# Reading a nanobody interface with a bacterial plasmid stabilization protein

The starting design is a nanobody that sits against a bacterial plasmid stabilization protein using all three CDR loops.

Target: MKYNIELAQEAAADVDELFYADKKLLARILKKIESLADNPREGKALTGNHKGEFSLRVGAYRIVYELNTSGHIIFILTIKHRKHVY

Starting nanobody: EVQLLESGGGLVQPGGSLRLSCAASGFVFRINSMSWVRQAPGKGPEWVSGITGTNIDTYYADSVKGRFTISRDNSKNTLYLQMNSLRAEDTAVYYCARTPYYGGRWTENYRGQGTLVTVSS

Computed backbone of the complex, before any changes:
Amino acid sequence: MKYNIELAQEAAADVDELFYADKKLLARILKKIESLADNPREGKALTGNHKGEFSLRVGAYRIVYELNTSGHIIFILTIKHRKHVY
Amino acid sequence: EVQLLESGGGLVQPGGSLRLSCAASGFVFRINSMSWVRQAPGKGPEWVSGITGTNIDTYYADSVKGRFTISRDNSKNTLYLQMNSLRAEDTAVYYCARTPYYGGRWTENYRGQGTLVTVSS
Repeated sequence: MKYNIELAQEAAADVDELFYADKKLLARILKKIESLADNPREGKALTGNHKGEFSLRVGAYRIVYELNTSGHIIFILTIKHRKHVY
Repeated sequence: EVQLLESGGGLVQPGGSLRLSCAASGFVFRINSMSWVRQAPGKGPEWVSGITGTNIDTYYADSVKGRFTISRDNSKNTLYLQMNSLRAEDTAVYYCARTPYYGGRWTENYRGQGTLVTVSS
């Protein structure tokens, strides 16, 4: 059964920002997010304070989501540029 | 900027039909779950119907089940509400809203200006 993608308020704002800043990059990010509907556990499971969340990377961006298996929902929490300190 | 513009409201007799439209712009429509919300004179807002973005699941308030049909056309960035068998109690301003659906709840983050539906003899 295909999962539904939902955007938390912060992720929706992140998508809205990318819509105006870089539509080509946003298209790549959305294609990756939509692929989660067929493979919800593709992301790396997070630990510690983020236990229950998953991380998925698209270029320099990191997508954080949680998975509600009973409701068949992938809840996208944030879409943020990964910070490189080097 | 996110914009939602409703149209199709008007005066209709009981038992009649109307189709509401909502033109969306300024955001990625297809991935966002959407709702219709109405507010009758002197009352608080009431959620009417919702539709998800990716797998196109539809949901209805008990008061409108079997009479109203929500749909969307992602190629036109448009949300619709087909309203049949209209009753006087359906009189309200109808709002198109962007409403994430999670945990059994629809959480509004944007709404349009609304379109007035009046059901009266």

Numbering is sequential along each chain, not an antibody scheme. CDR1 meets the target's helices at Val15, Phe19, Leu30 and Glu34, while CDR2 lies along its strand at Asn4 and Ile5. CDR3 stretches from target Asp16 to the sheet carrying Glu66, Ile73 and Phe75. The structures are modeled, and every verdict on binding is a prediction drawn from them, not a measurement.

Each design is compared with its parent, the best design so far.

## 1. Valine 28 to phenylalanine

Binder Val28 in CDR1 nestles among target Val15, Phe19 and Leu30. Phenylalanine here is expected to hurt badly. The ring keeps target Leu30 and reaches Leu26 but leaves Val15 and Phe19, suggesting it is too large for valine's niche.

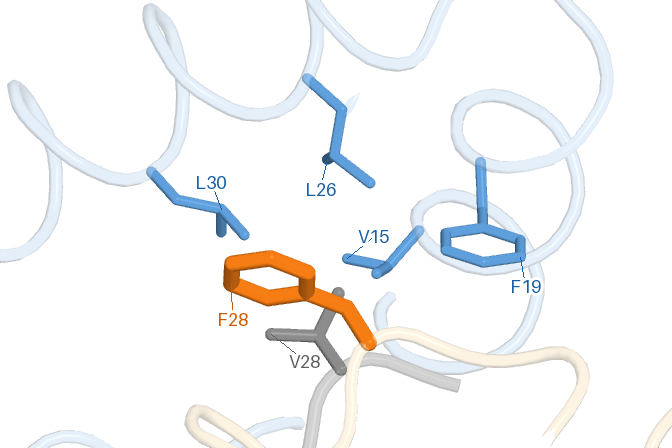
Valine 28 (gray) to phenylalanine (orange), with target Val15, Phe19, Leu26 and Leu30 in blue. Here and below, any dashes link polar atoms that lie close in one sampled model; the text counts only contacts that most of the models share.

## 2. Arginine 30 to leucine, asparagine 55 to histidine

Binder Arg30 forms a salt bridge with target Glu34, and binder Asn55 rests against target Asn4. Together the changes are expected to hurt. Leucine finds no steady partner, histidine touches target Lys2 and Asn4, and hydrogen bonds elsewhere to target Asn4 and Glu6 disappear. Disturbed strand contacts may explain the cost.

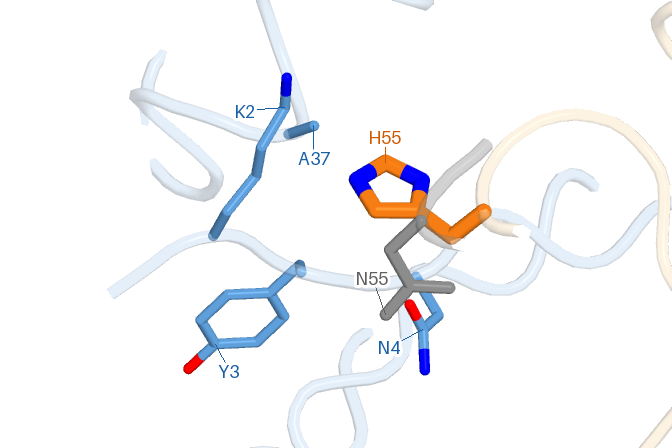
Asparagine 55 to histidine, near target Lys2, Tyr3 and Asn4.

## 3. Tyrosine 101 to arginine, asparagine 109 to tryptophan

In CDR3, Tyr101 hydrogen-bonds through its backbone to target Glu6, and Asn109 grazes target Ala12. The pair is expected to make little difference, so the parent stays. Arginine keeps the backbone bond, which needs no particular side chain. Tryptophan covers target Gln9, Ala12 and Ala13, without a net gain.

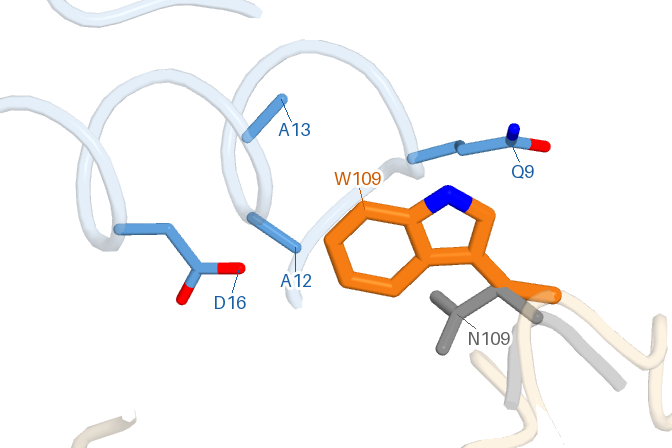
Asparagine 109 to tryptophan, near target Gln9, Ala12 and Ala13.

## 4. Glycine 26 to phenylalanine, isoleucine 31 to leucine

In CDR1, Gly26 skims target Phe19 and Tyr20, while Ile31 leans on target Ile5. These changes are expected to hurt. The ring adds no real packing, and leucine shifts to target Leu30. Losing either glycine's flexibility or isoleucine's shape could be responsible.

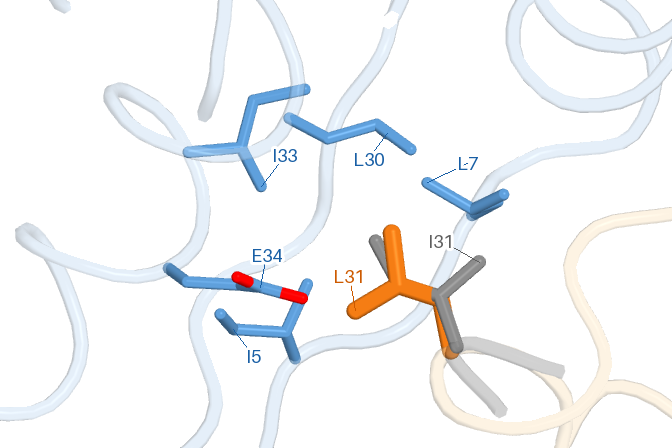
Isoleucine 31 to leucine, among target Ile5, Leu7 and Leu30.

## 5. Arginine 98 to glutamate

Arg98, at the base of CDR3, forms a salt bridge with target Asp16. Reversing its charge is expected to hurt severely. Glutamate has no steady target contact, probably because an attraction has become a repulsion between two acids.

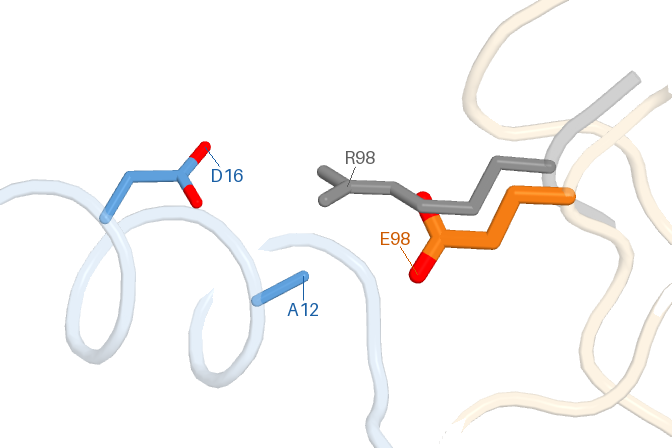
Arginine 98 to glutamate, facing target Ala12 and Asp16.

## 6. Threonine 54 to arginine, arginine 98 to histidine

Binder Thr54 hydrogen-bonds to target Asn4 and the Ile5 backbone, and binder Arg98 pairs with target Asp16. Replacing both is expected to hurt a great deal. The new arginine moves to target Ala37, while histidine only brushes target Ala12. Giving up both polar attachments is the likely cause, though their shares cannot be separated.

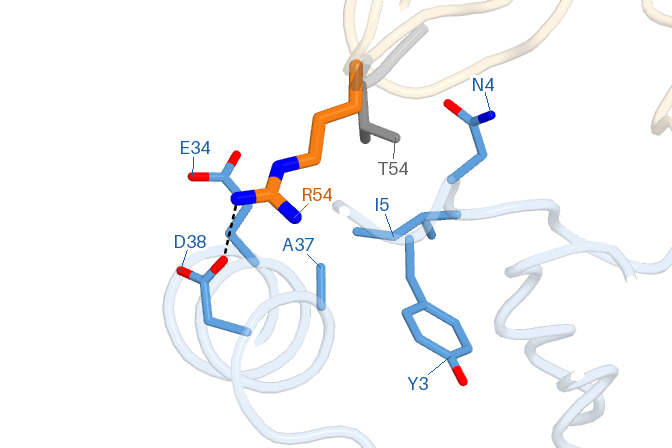
Threonine 54 to arginine, with target Asn4, Ile5 and Ala37.

## 7. Arginine 30 to serine, isoleucine 56 to aspartate

Binder Arg30 pairs with target Glu34, whereas binder Ile56 has no steady partner. The expected effect is neutral, and neither change is kept. Neither new residue holds the target, so this salt bridge looks dispensable. Its loss alone probably does not explain design 2.

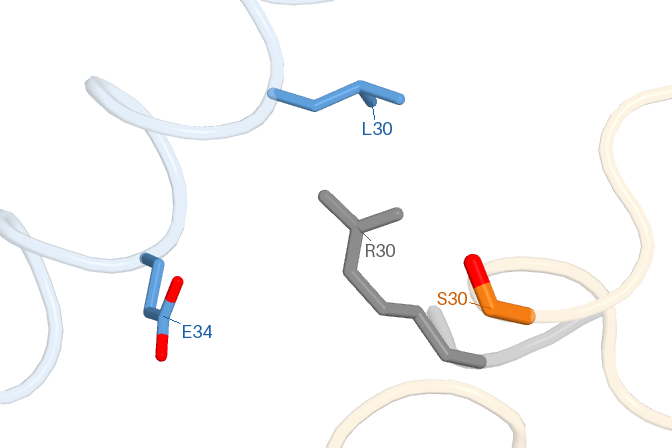
Arginine 30 to serine, beside target Leu30 and Glu34.

## 8. Isoleucine 31 to leucine, serine 33 to tyrosine

In CDR1, Ile31 touches target Ile5, and Ser33 hydrogen-bonds to target Glu6. This combination is expected to hurt badly. Leucine meets target Leu7 and Leu30, tyrosine finds no steady contact, and CDR3 loses its hydrogen bonds to target Glu6 and Glu66. A bulky ring in serine's place may unsettle the neighboring loop, although leucine could contribute.

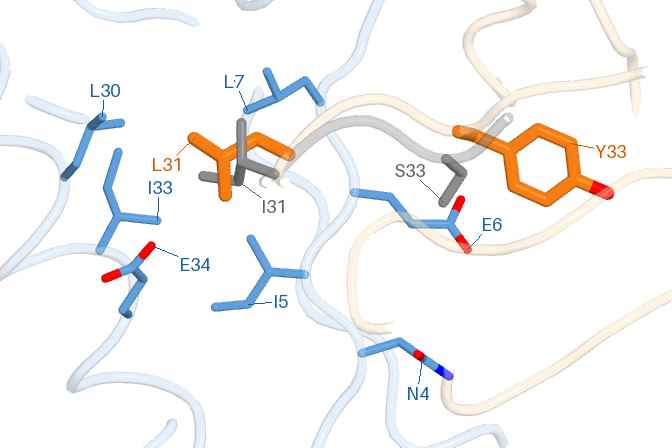
Isoleucine 31 to leucine and serine 33 to tyrosine, with target Ile5, Glu6, Leu7 and Leu30.

## 9. Threonine 52 to asparagine, threonine 54 to serine

Both CDR2 threonines contact target Asn4, and Thr54 also bonds to the target's Ile5 backbone. The pair is expected to help, and this design becomes the parent. Binder Asn52 lies against target Glu6, while binder Ser54 only grazes target Asn4. The other loops gain packing against target Leu7, Ala8 and Gln9, so the nanobody may settle better despite losing hydrogen bonds.

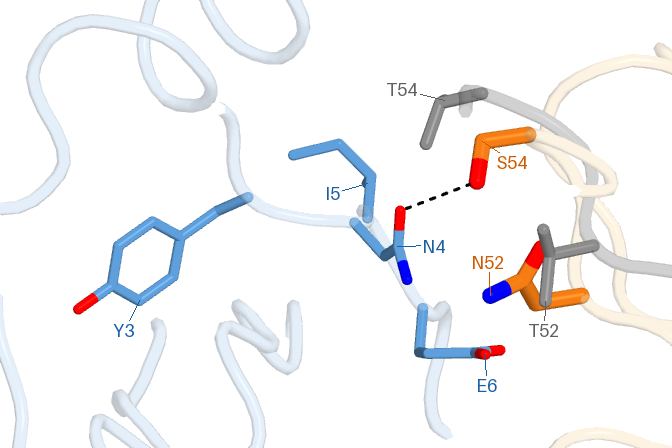
Threonine 52 to asparagine and threonine 54 to serine, along target Asn4, Ile5 and Glu6.

## 10. Isoleucine 56 to serine, tyrosine 102 to tryptophan

Binder Ile56 still lacks a partner, while binder Tyr102 hydrogen-bonds to target Glu66 and touches Ala8, Phe75 and Leu77. Changing both is expected to hurt greatly. Serine makes no steady contact, and tryptophan keeps only target Phe75. The likelier culprit is tryptophan, which is larger and lacks tyrosine's hydroxyl.

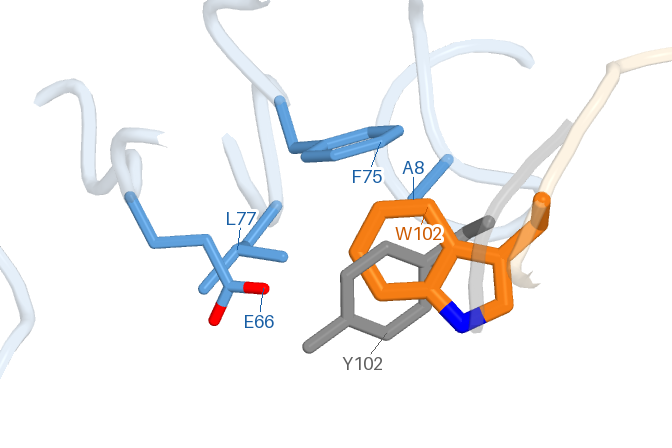
Tyrosine 102 to tryptophan, with target Ala8, Glu66, Phe75 and Leu77.

## 11. Arginine 98 to tyrosine

In this parent, binder Arg98 still pairs with target Asp16. Tyrosine is expected to hurt severely, and the nanobody can no longer be placed reliably. There are no trustworthy contacts to read, but a neutral ring presumably cannot replace the positive charge.

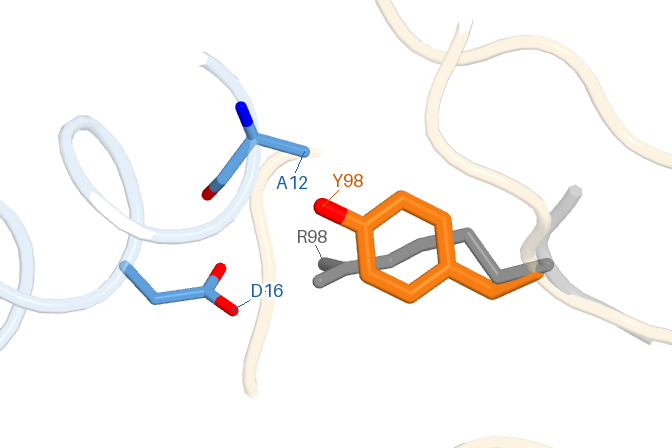
Arginine 98 to tyrosine, laid onto the parent's pose beside target Ala12 and Asp16.

## 12. Asparagine 32 to lysine

Asn32 in CDR1 lightly touches target Leu7 and Ala12. Putting lysine here is expected to hurt badly, with no dependable binding arrangement emerging. One plausible reason is the cost of pressing a charge against nonpolar side chains.

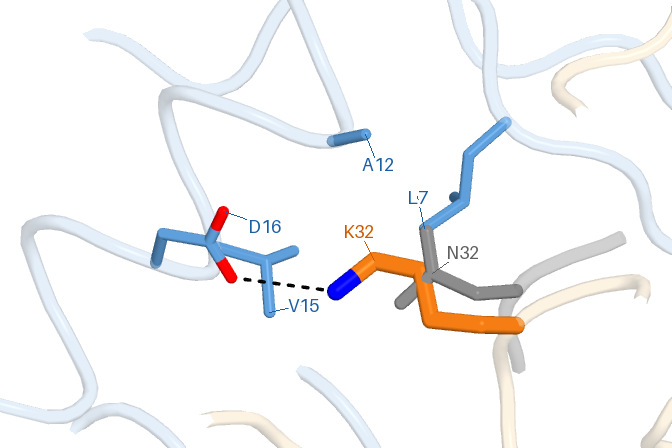
Asparagine 32 to lysine, with target Leu7, Ala12, Val15 and Asp16.

## 13. Asparagine 32 to tyrosine

The same binder asparagine, loosely touching target Leu7 and Ala12, now becomes tyrosine. This is expected to hurt. The ring contacts target Leu7, Ala12 and Val15, with hydrogen bonds to Asp16 and the Ala12 backbone. However, binder Val28 loses target Val15, and binder Tyr102 loses its bond to target Glu66. Accommodating the hydroxyl may cost more elsewhere than it earns locally.

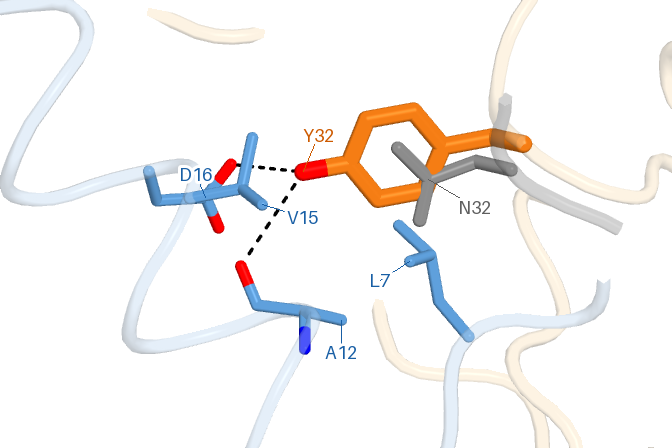
Asparagine 32 to tyrosine, with target Leu7, Ala12, Val15 and Asp16.

## 14. Proline 100 to tyrosine

Pro100 in CDR3 rests on target Ala8 and Gln9. Tyrosine is expected to help and is carried forward. It keeps those contacts and adds target Leu7 and Phe75, while binder Tyr101 regains its backbone bond to target Glu6. Broader nonpolar packing and a less constrained backbone probably both contribute.

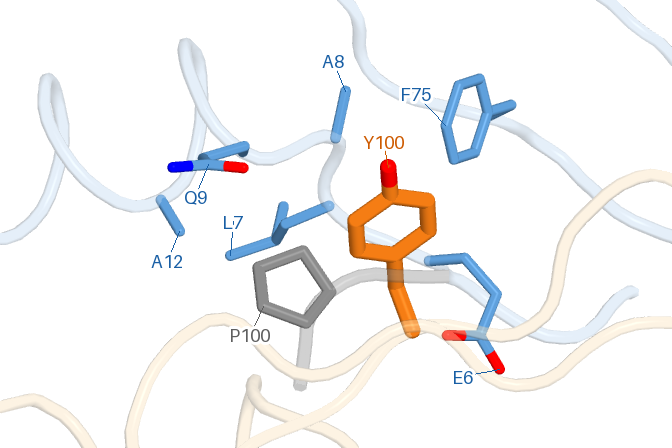
Proline 100 to tyrosine, with target Leu7, Ala8, Gln9 and Phe75.

## 15. Asparagine 32 to phenylalanine, asparagine 109 to histidine

Binder Asn32 skims target Leu7 and Ala12, and binder Asn109 now touches target Gln9. Together the changes are expected to help, giving a new parent. Phenylalanine covers target Leu7, Ala12 and Val15 with no hydroxyl to accommodate. Histidine hydrogen-bonds to the target's Leu7 backbone and also contacts Gln9 and Ala12. Both appear to suit this patch, but neither can be credited alone.

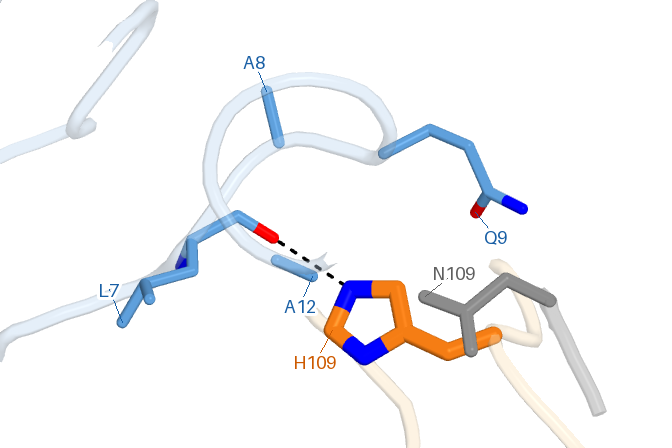
Asparagine 109 to histidine, with target Leu7, Gln9 and Ala12.

## 16. Serine 33 to tyrosine

Binder Ser33, hydrogen-bonded to target Glu6, changes alone this time. The swap is expected to hurt greatly. Tyrosine touches that glutamate without bonding to it, and CDR2 loses hydrogen bonds to the target backbone at Lys2 and Ile5. As in design 8, the site seems too tight for a ring.

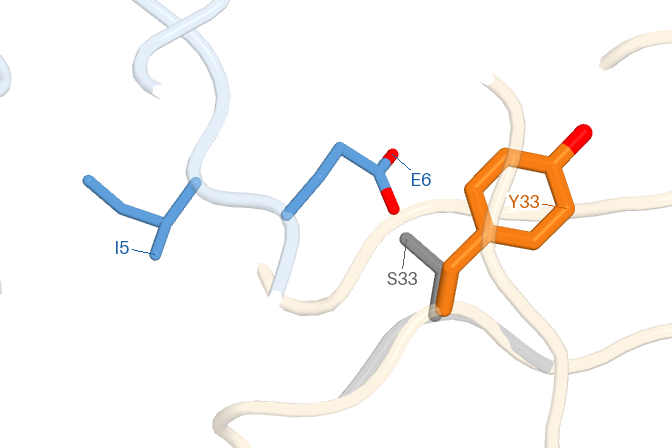
Serine 33 to tyrosine, beside target Ile5 and Glu6.

## 17. Glycine 26 to glutamine

Binder Gly26 makes glancing contact with target Phe19. Glutamine is expected to neither help nor hurt, so glycine stays. A hydrogen bond to target Tyr20 appears, but at the rim it may merely replace one with water.

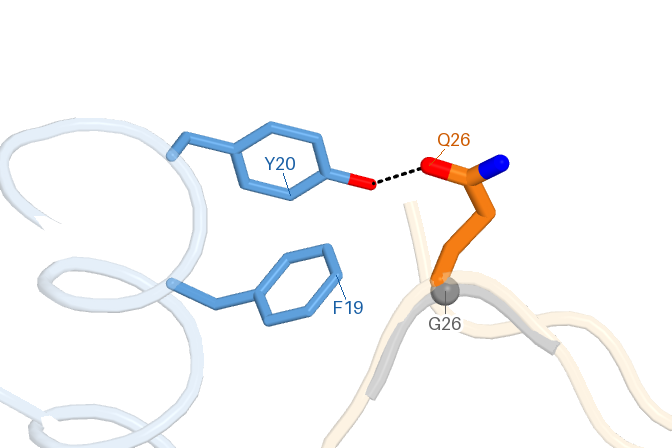
Glycine 26 to glutamine, near target Phe19 and Tyr20.

## 18. Asparagine 52 to threonine

Binder Asn52 by now touches and hydrogen-bonds to target Asn4. Restoring threonine is expected to change little, and the parent stands. Threonine makes the same contacts, so either small polar residue seems adequate. This hints that binder Ser54 matters more in design 9, though the background differs.

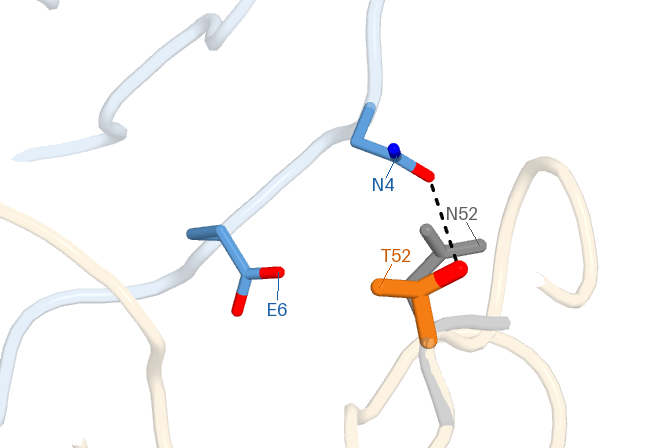
Asparagine 52 to threonine, with target Asn4 and Glu6.

## 19. Arginine 98 to histidine, histidine 109 to phenylalanine

Binder Arg98 pairs with target Asp16, and binder His109 bonds to the target's Leu7 backbone. Replacing them is expected to hurt severely, and the modeled placement becomes unreliable. Both interactions are probably lost, since histidine is short and mostly neutral and phenylalanine's ring has no hydrogen-bonding group.

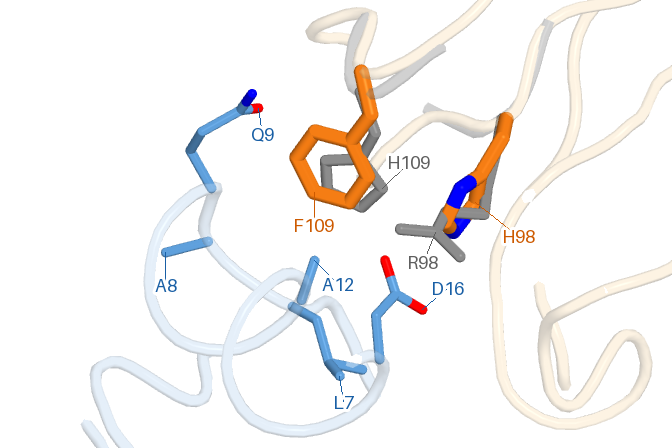
Arginine 98 to histidine and histidine 109 to phenylalanine, laid onto the parent's pose near target Leu7, Ala12 and Asp16.

## What this target wants

Design 15 is the best overall and is predicted to bind far better than the start. It carries five new residues: Phe32, Asn52, Ser54, Tyr100 and His109.

Final nanobody: EVQLLESGGGLVQPGGSLRLSCAASGFVFRIFSMSWVRQAPGKGPEWVSGINGSNIDTYYADSVKGRFTISRDNSKNTLYLQMNSLRAEDTAVYYCARTYYYGGRWTEHYRGQGTLVTVSS

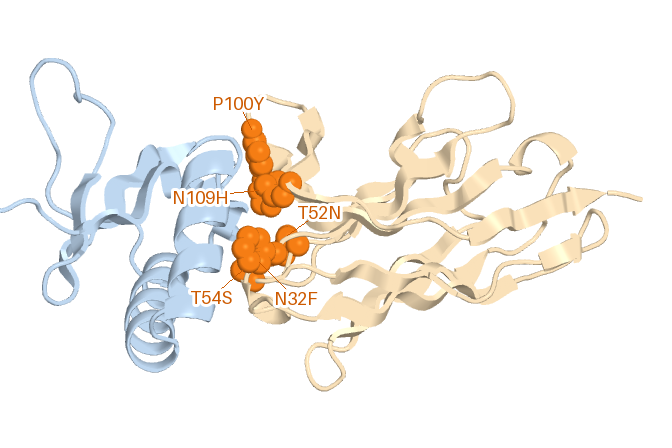
The final complex, with the target pale blue, the binder pale orange and changed side chains as orange spheres.

The predictions favor keeping binder Arg98 opposite target Asp16, a small Ser33 at target Glu6, and Tyr102 at target Glu66. Every design replacing one of these is expected to bind much worse, as is the one that enlarges binder Val28.

Around those anchors, they favor aromatic coverage of target Leu7 and its neighbors, from binder Tyr100 and the Phe32 and His109 pair. Small polar residues at binder positions 52 and 54 appear to suit the target's strand, while the salt bridge to target Glu34 looks optional.

The predictions argue against rings at binder positions 28 and 33, lysine or tyrosine at 32, and giving up the charge at 98. They also disfavor adding local contacts at the expense of those the other loops already make.